The binder covers a mixed surface on its target, a HicA family toxin of a type II toxin-antitoxin system from Anaerolineae: one face of a helix, the strands beside it and the adjoining loops. The binder is an 80-residue minibinder that lays two helices across this patch. All the complexes here are predicted structures, and every outcome is computed from them rather than measured.

Target sequence: MVSKAEKRLELLEQMRKSKSNWKKEDIERLYREFGFIMRHGSNHDIVLHPEFPMLRATLARHKALPKGYVQFAVKLIDRLLELQKGSIDE

Starting binder: EDYFDEAFDYNEKFSDLFLKKVSKSREEIERAFDFMTDIFAAVMEVIEEYEENEDNNDKKAEKAIAEFKKILEDFLKQFQ

The predicted pose of the binder on its target:
């Protein structure tokens, strides 16, 4: 049985291994699985984390996103995980 | 030529620099990152228009990135 936490880690690892052929919906799902909130901007969606104000990103409204959006999402979530571990290990 | 990589790379490096140089309340940090993210979204829109129209003027994308960097650098000065 794959838990919800295991499913989000699997998605993160898949994107870490390959940055191509992901749809916007996949990236949105990844962000939401890790607790990010979406706000609609005029031409881009704004991604933010309610607990960590420096964790901000954008997503284009186009269905096909350049691989840079995937790369940034992985980096941002890796930073989130580091921050969460630091908080716990105190 | 790869304007997405340039914009993403600068945004990451500037955000790290900002956090190193600026010690402010959580609320002030939130407002600052809201602003920086809005500016980043604007430059990304210009780059996306360039990529969708490959015959578009490289100078428009280059100018947008230069203005993006200038705006962020000036913003940091407000905290020094």
């Amino acid at each position: 049985m794959v838990s919800k936490a295991e499913k989000r880690l699997e998605l993160l690892e898949q994107m870490r291994k390959s940055k191509s052929n992901w749809k916007k919906e996949d990236i949105e799902r990844l962000y939401r699985e890790f607790g990010f909130i979406m706000r609609h901007g005029s031409n881009h969606d704004i991604v933010l984390h309610p607990e960590f104000p420096m964790l901000r990103a954008t997503l284009a409204r186009h269905k096909a996103l350049p691989k840079g959006y995937v790369q940034f999402a992985v980096k941002l979530i890796d930073r989130l995980l580091e921050l969460q571990k630091g908080s716990i290990d105190e | 030529e790869d304007y997405f990589d340039e914009a993403f790379d600068y945004n990451e490096k500037f955000s790290d620099l900002f956090l190193k140089k600026v010690s402010k309340s959580r609320e002030e940090i939130e407002r600052a990152f809201d602003f920086m993210t809005d500016i980043f979204a604007a430059v990304m829109e210009v780059i996306e228009e360039y990529e969708e129209n490959e015959d578009n003027n490289d100078k428009k994308a280059e100018k947008a990135i230069a203005e993006f960097k200038k705006i962020l650098e000036d913003f940091l000065k407000q905290f020094q």

The binder's first helix runs along the target's Gly68, Phe72, Lys75 and Arg79, while its second crosses Pro53, Arg56 and His44. Each trial is built on and compared with the reference, the best design up to that point.

What happens when the starting binder takes Asn11His/Phe33Tyr/Ala41Ser/Met44Leu? The set is predicted to be strongly deleterious. In the reference, binder Phe33 lies against the target's Met54 and Arg56, Ala41 against His44 and Met44 against Tyr69, while Asn11 grazes Phe72. The variant cannot be placed reliably, so no single mutation can be blamed.

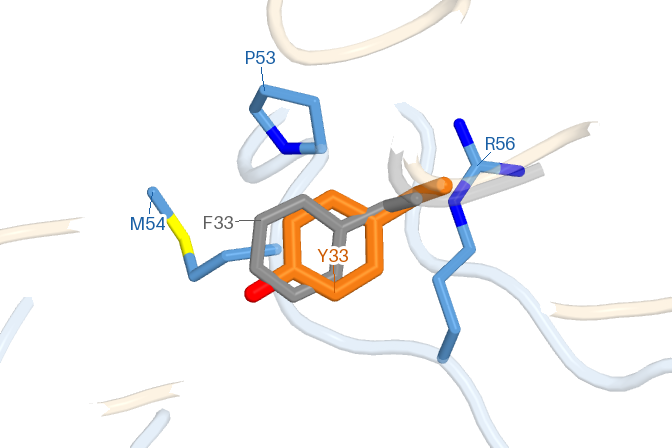
Phe33Tyr near the target's Pro53, Met54 and Arg56, with the variant laid onto the earlier pose, the old side chain gray, the new one orange and target residues blue. Each close-up shows one of several predicted models, with close polar atoms joined by dashes; some don't hold up in repeat predictions, and the text doesn't count them.

How does Glu12Gly/Arg26Tyr/Glu30Leu/Ala41Pro fare? It too is predicted to be strongly deleterious, and its pose is uncertain. It removes Glu12's salt bridge to the target's Lys75 and replaces Arg26 and Glu30, both beside Pro53. Glycine and proline also tend to destabilize helices, which may contribute.

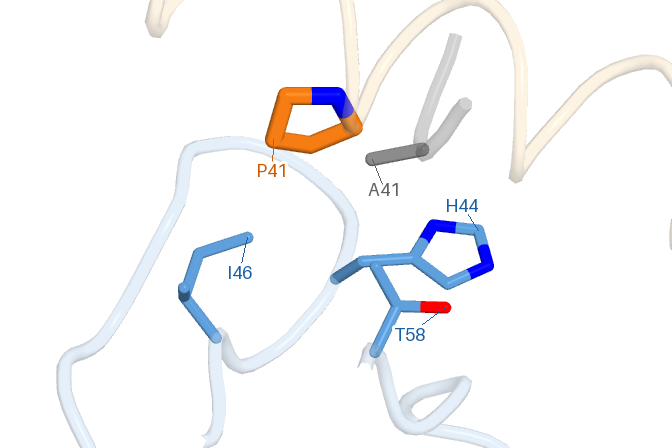
Ala41Pro near the target's His44, Ile46 and Thr58, with the variant laid onto the earlier pose.

What about shortening one acidic side chain in the second helix, with Glu30Asp? The predicted effect is neutral. Glu30 rests on the target's Pro53, whereas aspartate forms a salt bridge with Arg56. Binder Phe33 now reaches Pro53 and Asp9 pairs with Lys75, without a net advantage.

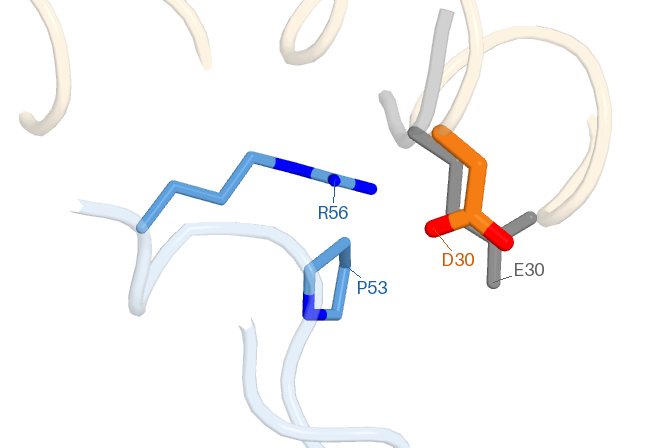
Glu30Asp with the target's Pro53 and Arg56.

And adding an acid to the first helix, with Asn11Asp? This is predicted to be deleterious, although a light touch on the target's Phe72 gives way to a salt bridge with Arg56. The contacts alone do not explain the loss. Perhaps shedding water from a charge so near an aromatic ring costs more than the pairing returns.

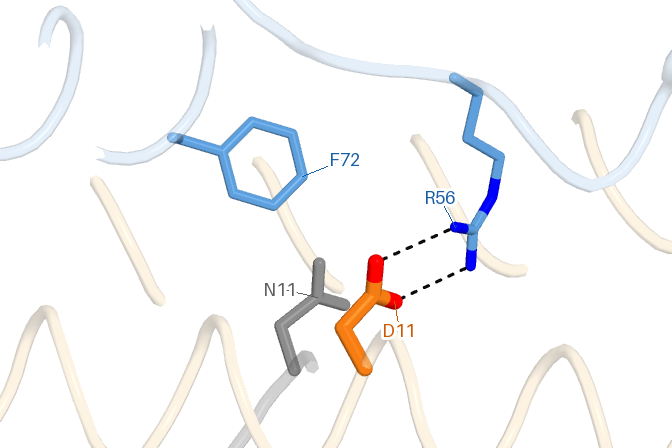
Asn11Asp with the target's Arg56 and Phe72.

What follows from Phe33Trp/Ala41Leu/Met44Glu/Glu45Ile, all in the second helix? The prediction is strongly deleterious, with no dependable pose. The set enlarges positions 33 and 41, puts a charge where methionine meets the target's Tyr69, and removes Glu45's hydrogen bond to Asn43. Any of these could matter.

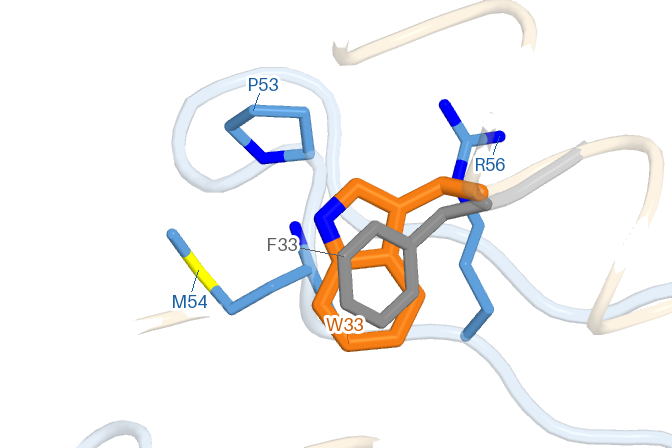
Phe33Trp near the target's Pro53, Met54 and Arg56, with the variant laid onto the earlier pose.

How does the interface respond to Ala41Phe alone? The mutation is predicted to be neutral. Alanine sits against the target's His44, but the ring reaches Ala57, Tyr69 and Phe72, and the binder shifts. Its Phe4 trades Pro66 for Gly68 and Gln71, so the bulk seems to be accommodated by rearrangement.

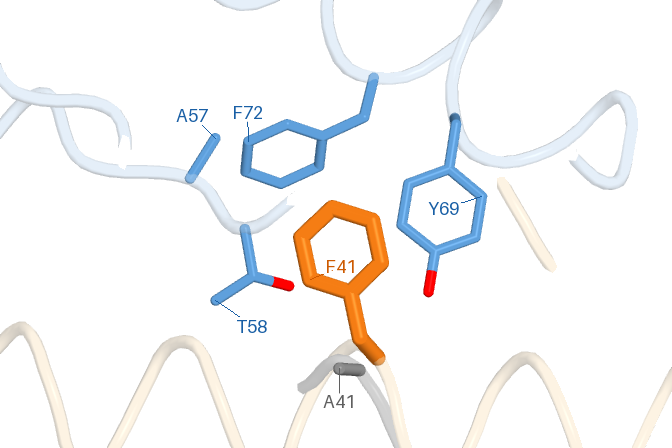
Ala41Phe with the target's Ala57, Thr58, Tyr69 and Phe72, the old binder laid onto the new pose.

What does a ring do in the first helix, with Leu19Phe? Again the predicted effect is neutral. Both side chains lie against the target's Met54, which suggests that extra hydrophobic bulk adds little here. The Asp9 salt bridge to Lys75 reappears.

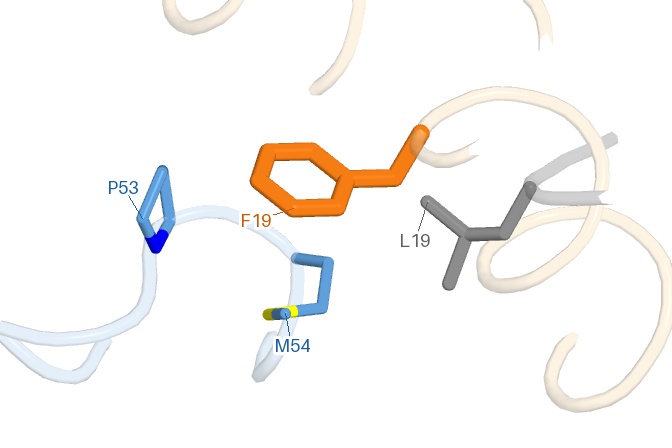
Leu19Phe with the target's Pro53 and Met54.

What if a ring is removed, with Phe4Val? This is also predicted to be neutral. Position 4 leaves the target's Pro66 for Gln71, to which binder Asp2 and Asp5 now hydrogen bond. Those gains may offset the contacts lost by binder Phe8 and Arg26.

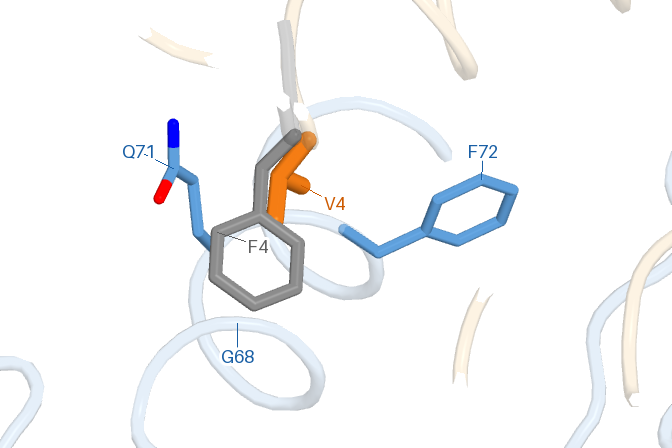
Phe4Val with the target's Gly68, Gln71 and Phe72, the old binder laid onto the new pose.

Does the longer reach of Asp38Glu matter? The change is predicted to be neutral. Aspartate only brushes the target's Ile46 and glutamate finds no lasting partner, so little is at stake.

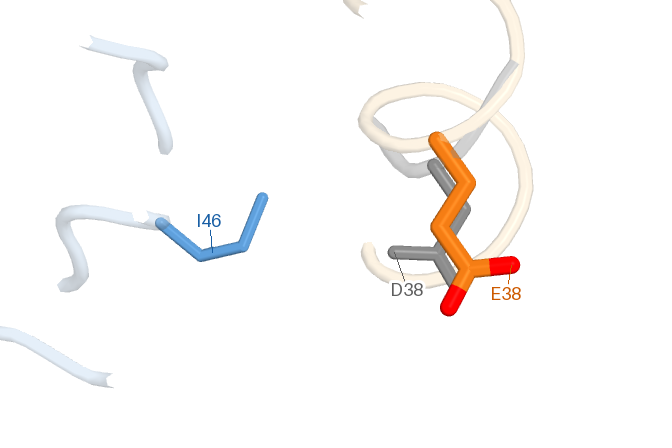
Asp38Glu with the target's Ile46.

What comes of Phe4Val/Glu30Lys/Phe33Gln/Phe40Arg? The combination is predicted to be strongly deleterious, and no trustworthy complex emerges. Phe4Val is neutral alone, so suspicion falls on the rest. They strip two rings from the second helix and add positive charge to a helix that faces the target's Arg39 and Arg56.

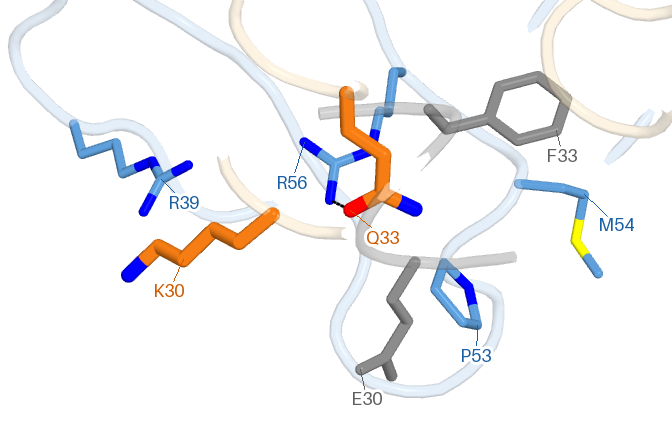
Phe33Gln and Glu30Lys with the target's Arg39, Pro53, Met54 and Arg56.

What does Arg26Ile do? This single mutation is predicted to be strongly deleterious, leaving the pose unresolved. Binder Arg26 hydrogen bonds to the backbone of the target's Pro50 and Glu51 and leans on Pro53. Isoleucine cannot make those bonds, so the arginine plausibly anchors this end of the starting design.

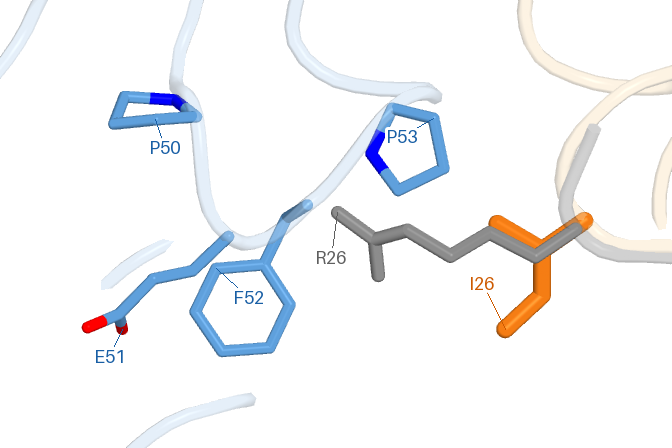
Arg26Ile near the target's Pro50, Glu51, Phe52 and Pro53, with the variant laid onto the earlier pose.

How does Phe4Trp compare with the still unchanged reference? It is predicted to be beneficial and becomes the new reference. Phenylalanine touches the target's Pro66, whereas tryptophan settles on Gly68, where the lack of a side chain may let a broad ring approach the helix closely. Binder Phe8 gains Gln71 and Lys75, and Asp9 pairs with Lys75, although Arg26, Glu30 and Thr37 lose contacts.

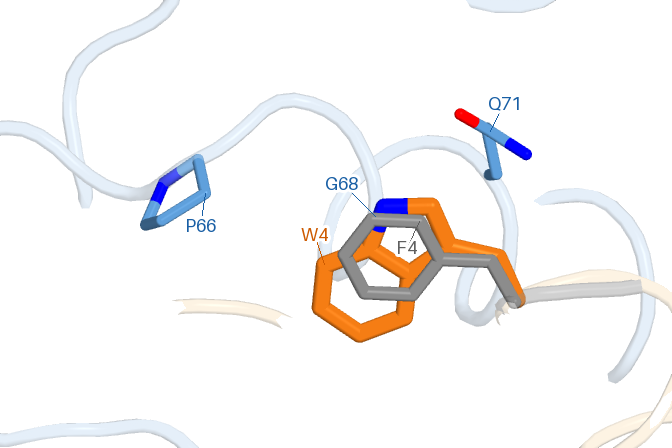
Phe4Trp with the target's Pro66, Gly68 and Gln71, the old binder laid onto the new pose.

With Trp4 in place, what is the effect of Ala41Leu? It is predicted to be strongly deleterious, with no reliable placement. Alanine fits against the target's His44 and Thr58, and branched leucine probably crowds them. Size is not the whole story, since the starting design accepts phenylalanine by shifting.

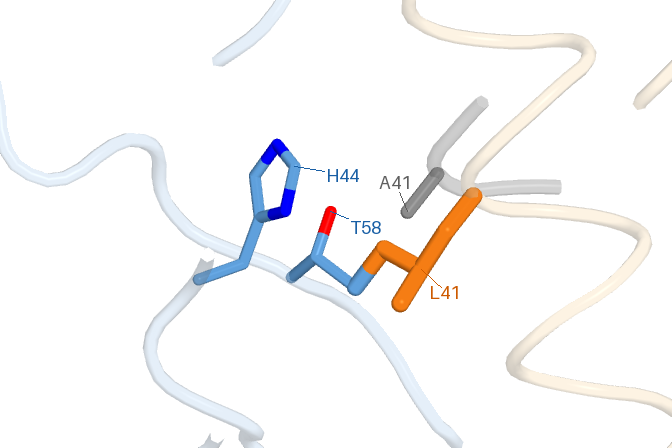
Ala41Leu with the target's His44 and Thr58.

And Asp5Tyr/Phe33Leu/Asp34Asn/Phe40His? Here too the prediction is strongly deleterious and the pose undefined. Binder Asp34 loses the charge that pairs with the target's Arg56, and a more polar ring replaces Phe40 against Phe72. Position 33, beside Pro53 and Met54, and position 5, near Gln71, change too, so the cause cannot be isolated.

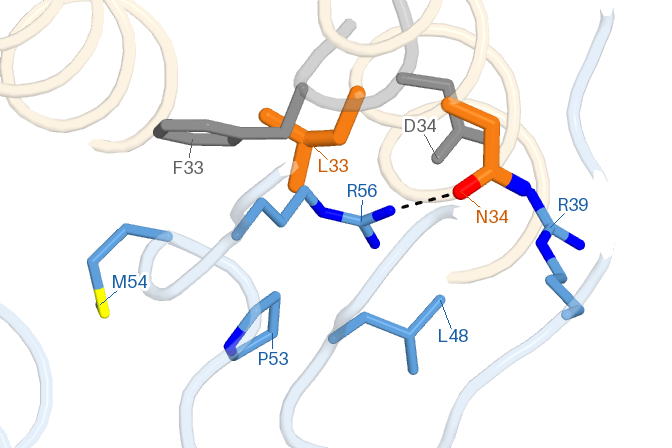
Phe33Leu and Asp34Asn with the target's Arg39, Leu48, Pro53, Met54 and Arg56.

What happens when a ring gives way to an amide, in Phe8Gln? The mutation is predicted to be beneficial and joins Trp4 in the reference. Like phenylalanine, glutamine lies along the target's Gln71, Phe72 and Lys75, but it also hydrogen bonds to Gln71 and the Gly68 backbone, which probably suits this partly polar surface. Binder Trp4 reaches Pro66 and Asp5 bonds to Gln71, while Glu12 loses its salt bridge to Lys75 and Glu48 its hydrogen bond to Tyr69.

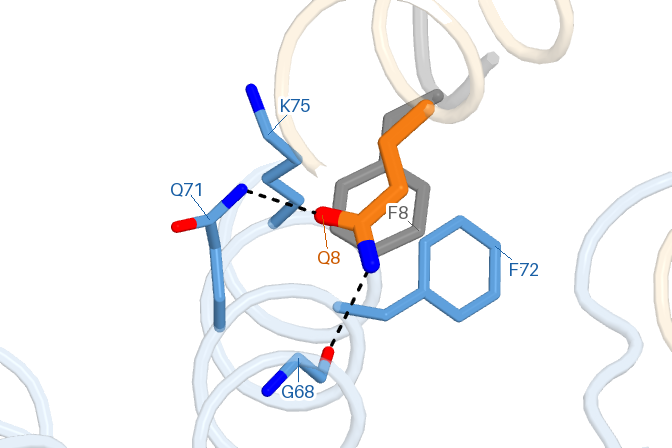
Phe8Gln with the target's Gly68, Gln71, Phe72 and Lys75.

What about Glu12Gln, one turn further along? It is predicted to be beneficial and is carried forward. The glutamate, no longer salt-bridged, merely rests on the target's Arg79, while glutamine lies against Phe72 and Lys75. An uncharged amide is probably easier to tuck beside that ring. Binder Asp5 also gains a salt bridge to Lys75.

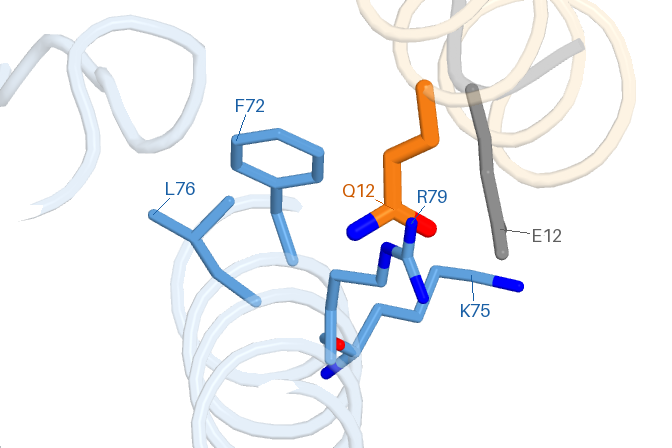
Glu12Gln with the target's Phe72, Lys75, Leu76 and Arg79.

How does a smaller residue fare, with Ala41Gly? The predicted effect is strongly deleterious. Without the methyl group, contact with the target's His44 and Thr58 nearly vanishes. Binder Gln8 also loses its hydrogen bonds and Gln12 leaves Phe72, suggesting that a gap or added flexibility here unsettles the first helix as well.

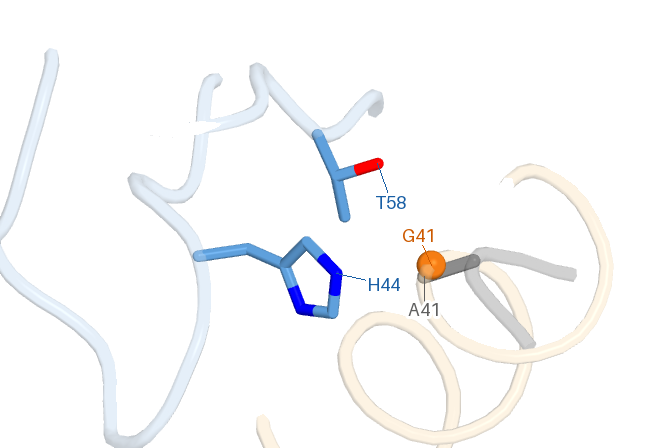
Ala41Gly with the target's His44 and Thr58.

What results from Asn11Phe/Ser15Asn/Leu19Val/Phe33Leu? The set is predicted to be beneficial and becomes the reference. Binder Phe11 lies against the target's Arg56 and Phe72, and Asn15 hydrogen bonds to the Met54 backbone, where their predecessors hardly make contact. Val19 keeps Met54 but gives up Pro53, and Leu33 keeps Pro53 and Arg56 but gives up Met54. The credit belongs to the group, though it shows that Phe33Leu, part of an earlier deleterious set, can be accommodated.

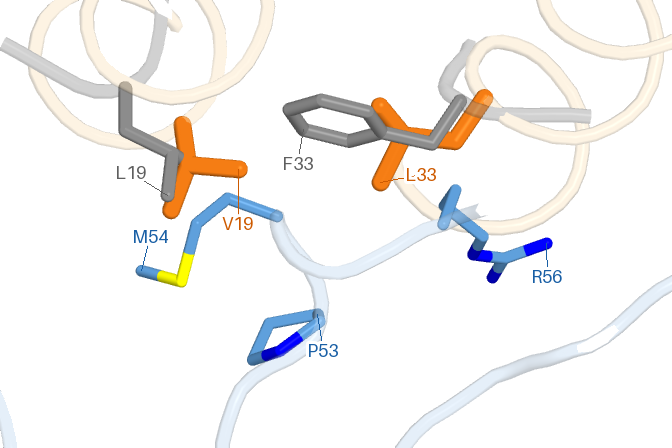
Phe33Leu and Leu19Val with the target's Pro53, Met54 and Arg56.

The best design overall therefore carries Phe4Trp/Phe8Gln/Asn11Phe/Glu12Gln/Ser15Asn/Leu19Val/Phe33Leu. It is predicted to be far better than the start, with a confidently modelled interface.

Final binder: EDYWDEAQDYFQKFNDLFVKKVSKSREEIERALDFMTDIFAAVMEVIEEYEENEDNNDKKAEKAIAEFKKILEDFLKQFQ

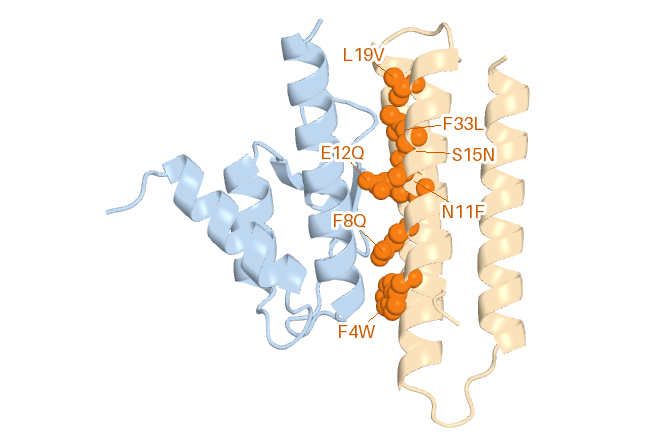
The whole final complex, with the target pale blue, the binder pale orange and the side chains that differ from the start as orange spheres.

Along the target's helix, the predictions favor a broad ring at binder position 4, over Pro66 and Gly68, and glutamines at 8 and 12, which lie along Phe72 and Lys75 while making hydrogen bonds. Aspartates at 5, 9 and 16 meet Lys75 and Arg79. Toward the target's Pro53, Met54 and Arg56, the favored combination has an aromatic residue at 11, an amide at 15 and modest hydrophobic residues at 19 and 33, though these are supported only together.

In the second helix, the predictions favor alanine at 41, against the target's His44 and Thr58. The best design also retains Asp34 for Arg39 and Arg56, and hydrophobic Phe40 and Met44 for Phe72 and Tyr69, none of them tested singly. The substitutions to avoid are glycine or leucine at 41, aspartate at 11 and isoleucine at 26, although Arg26 is not among the final modelled contacts. A new salt bridge is not enough by itself: this surface appears to reward close fit combined with well-placed hydrogen bonds.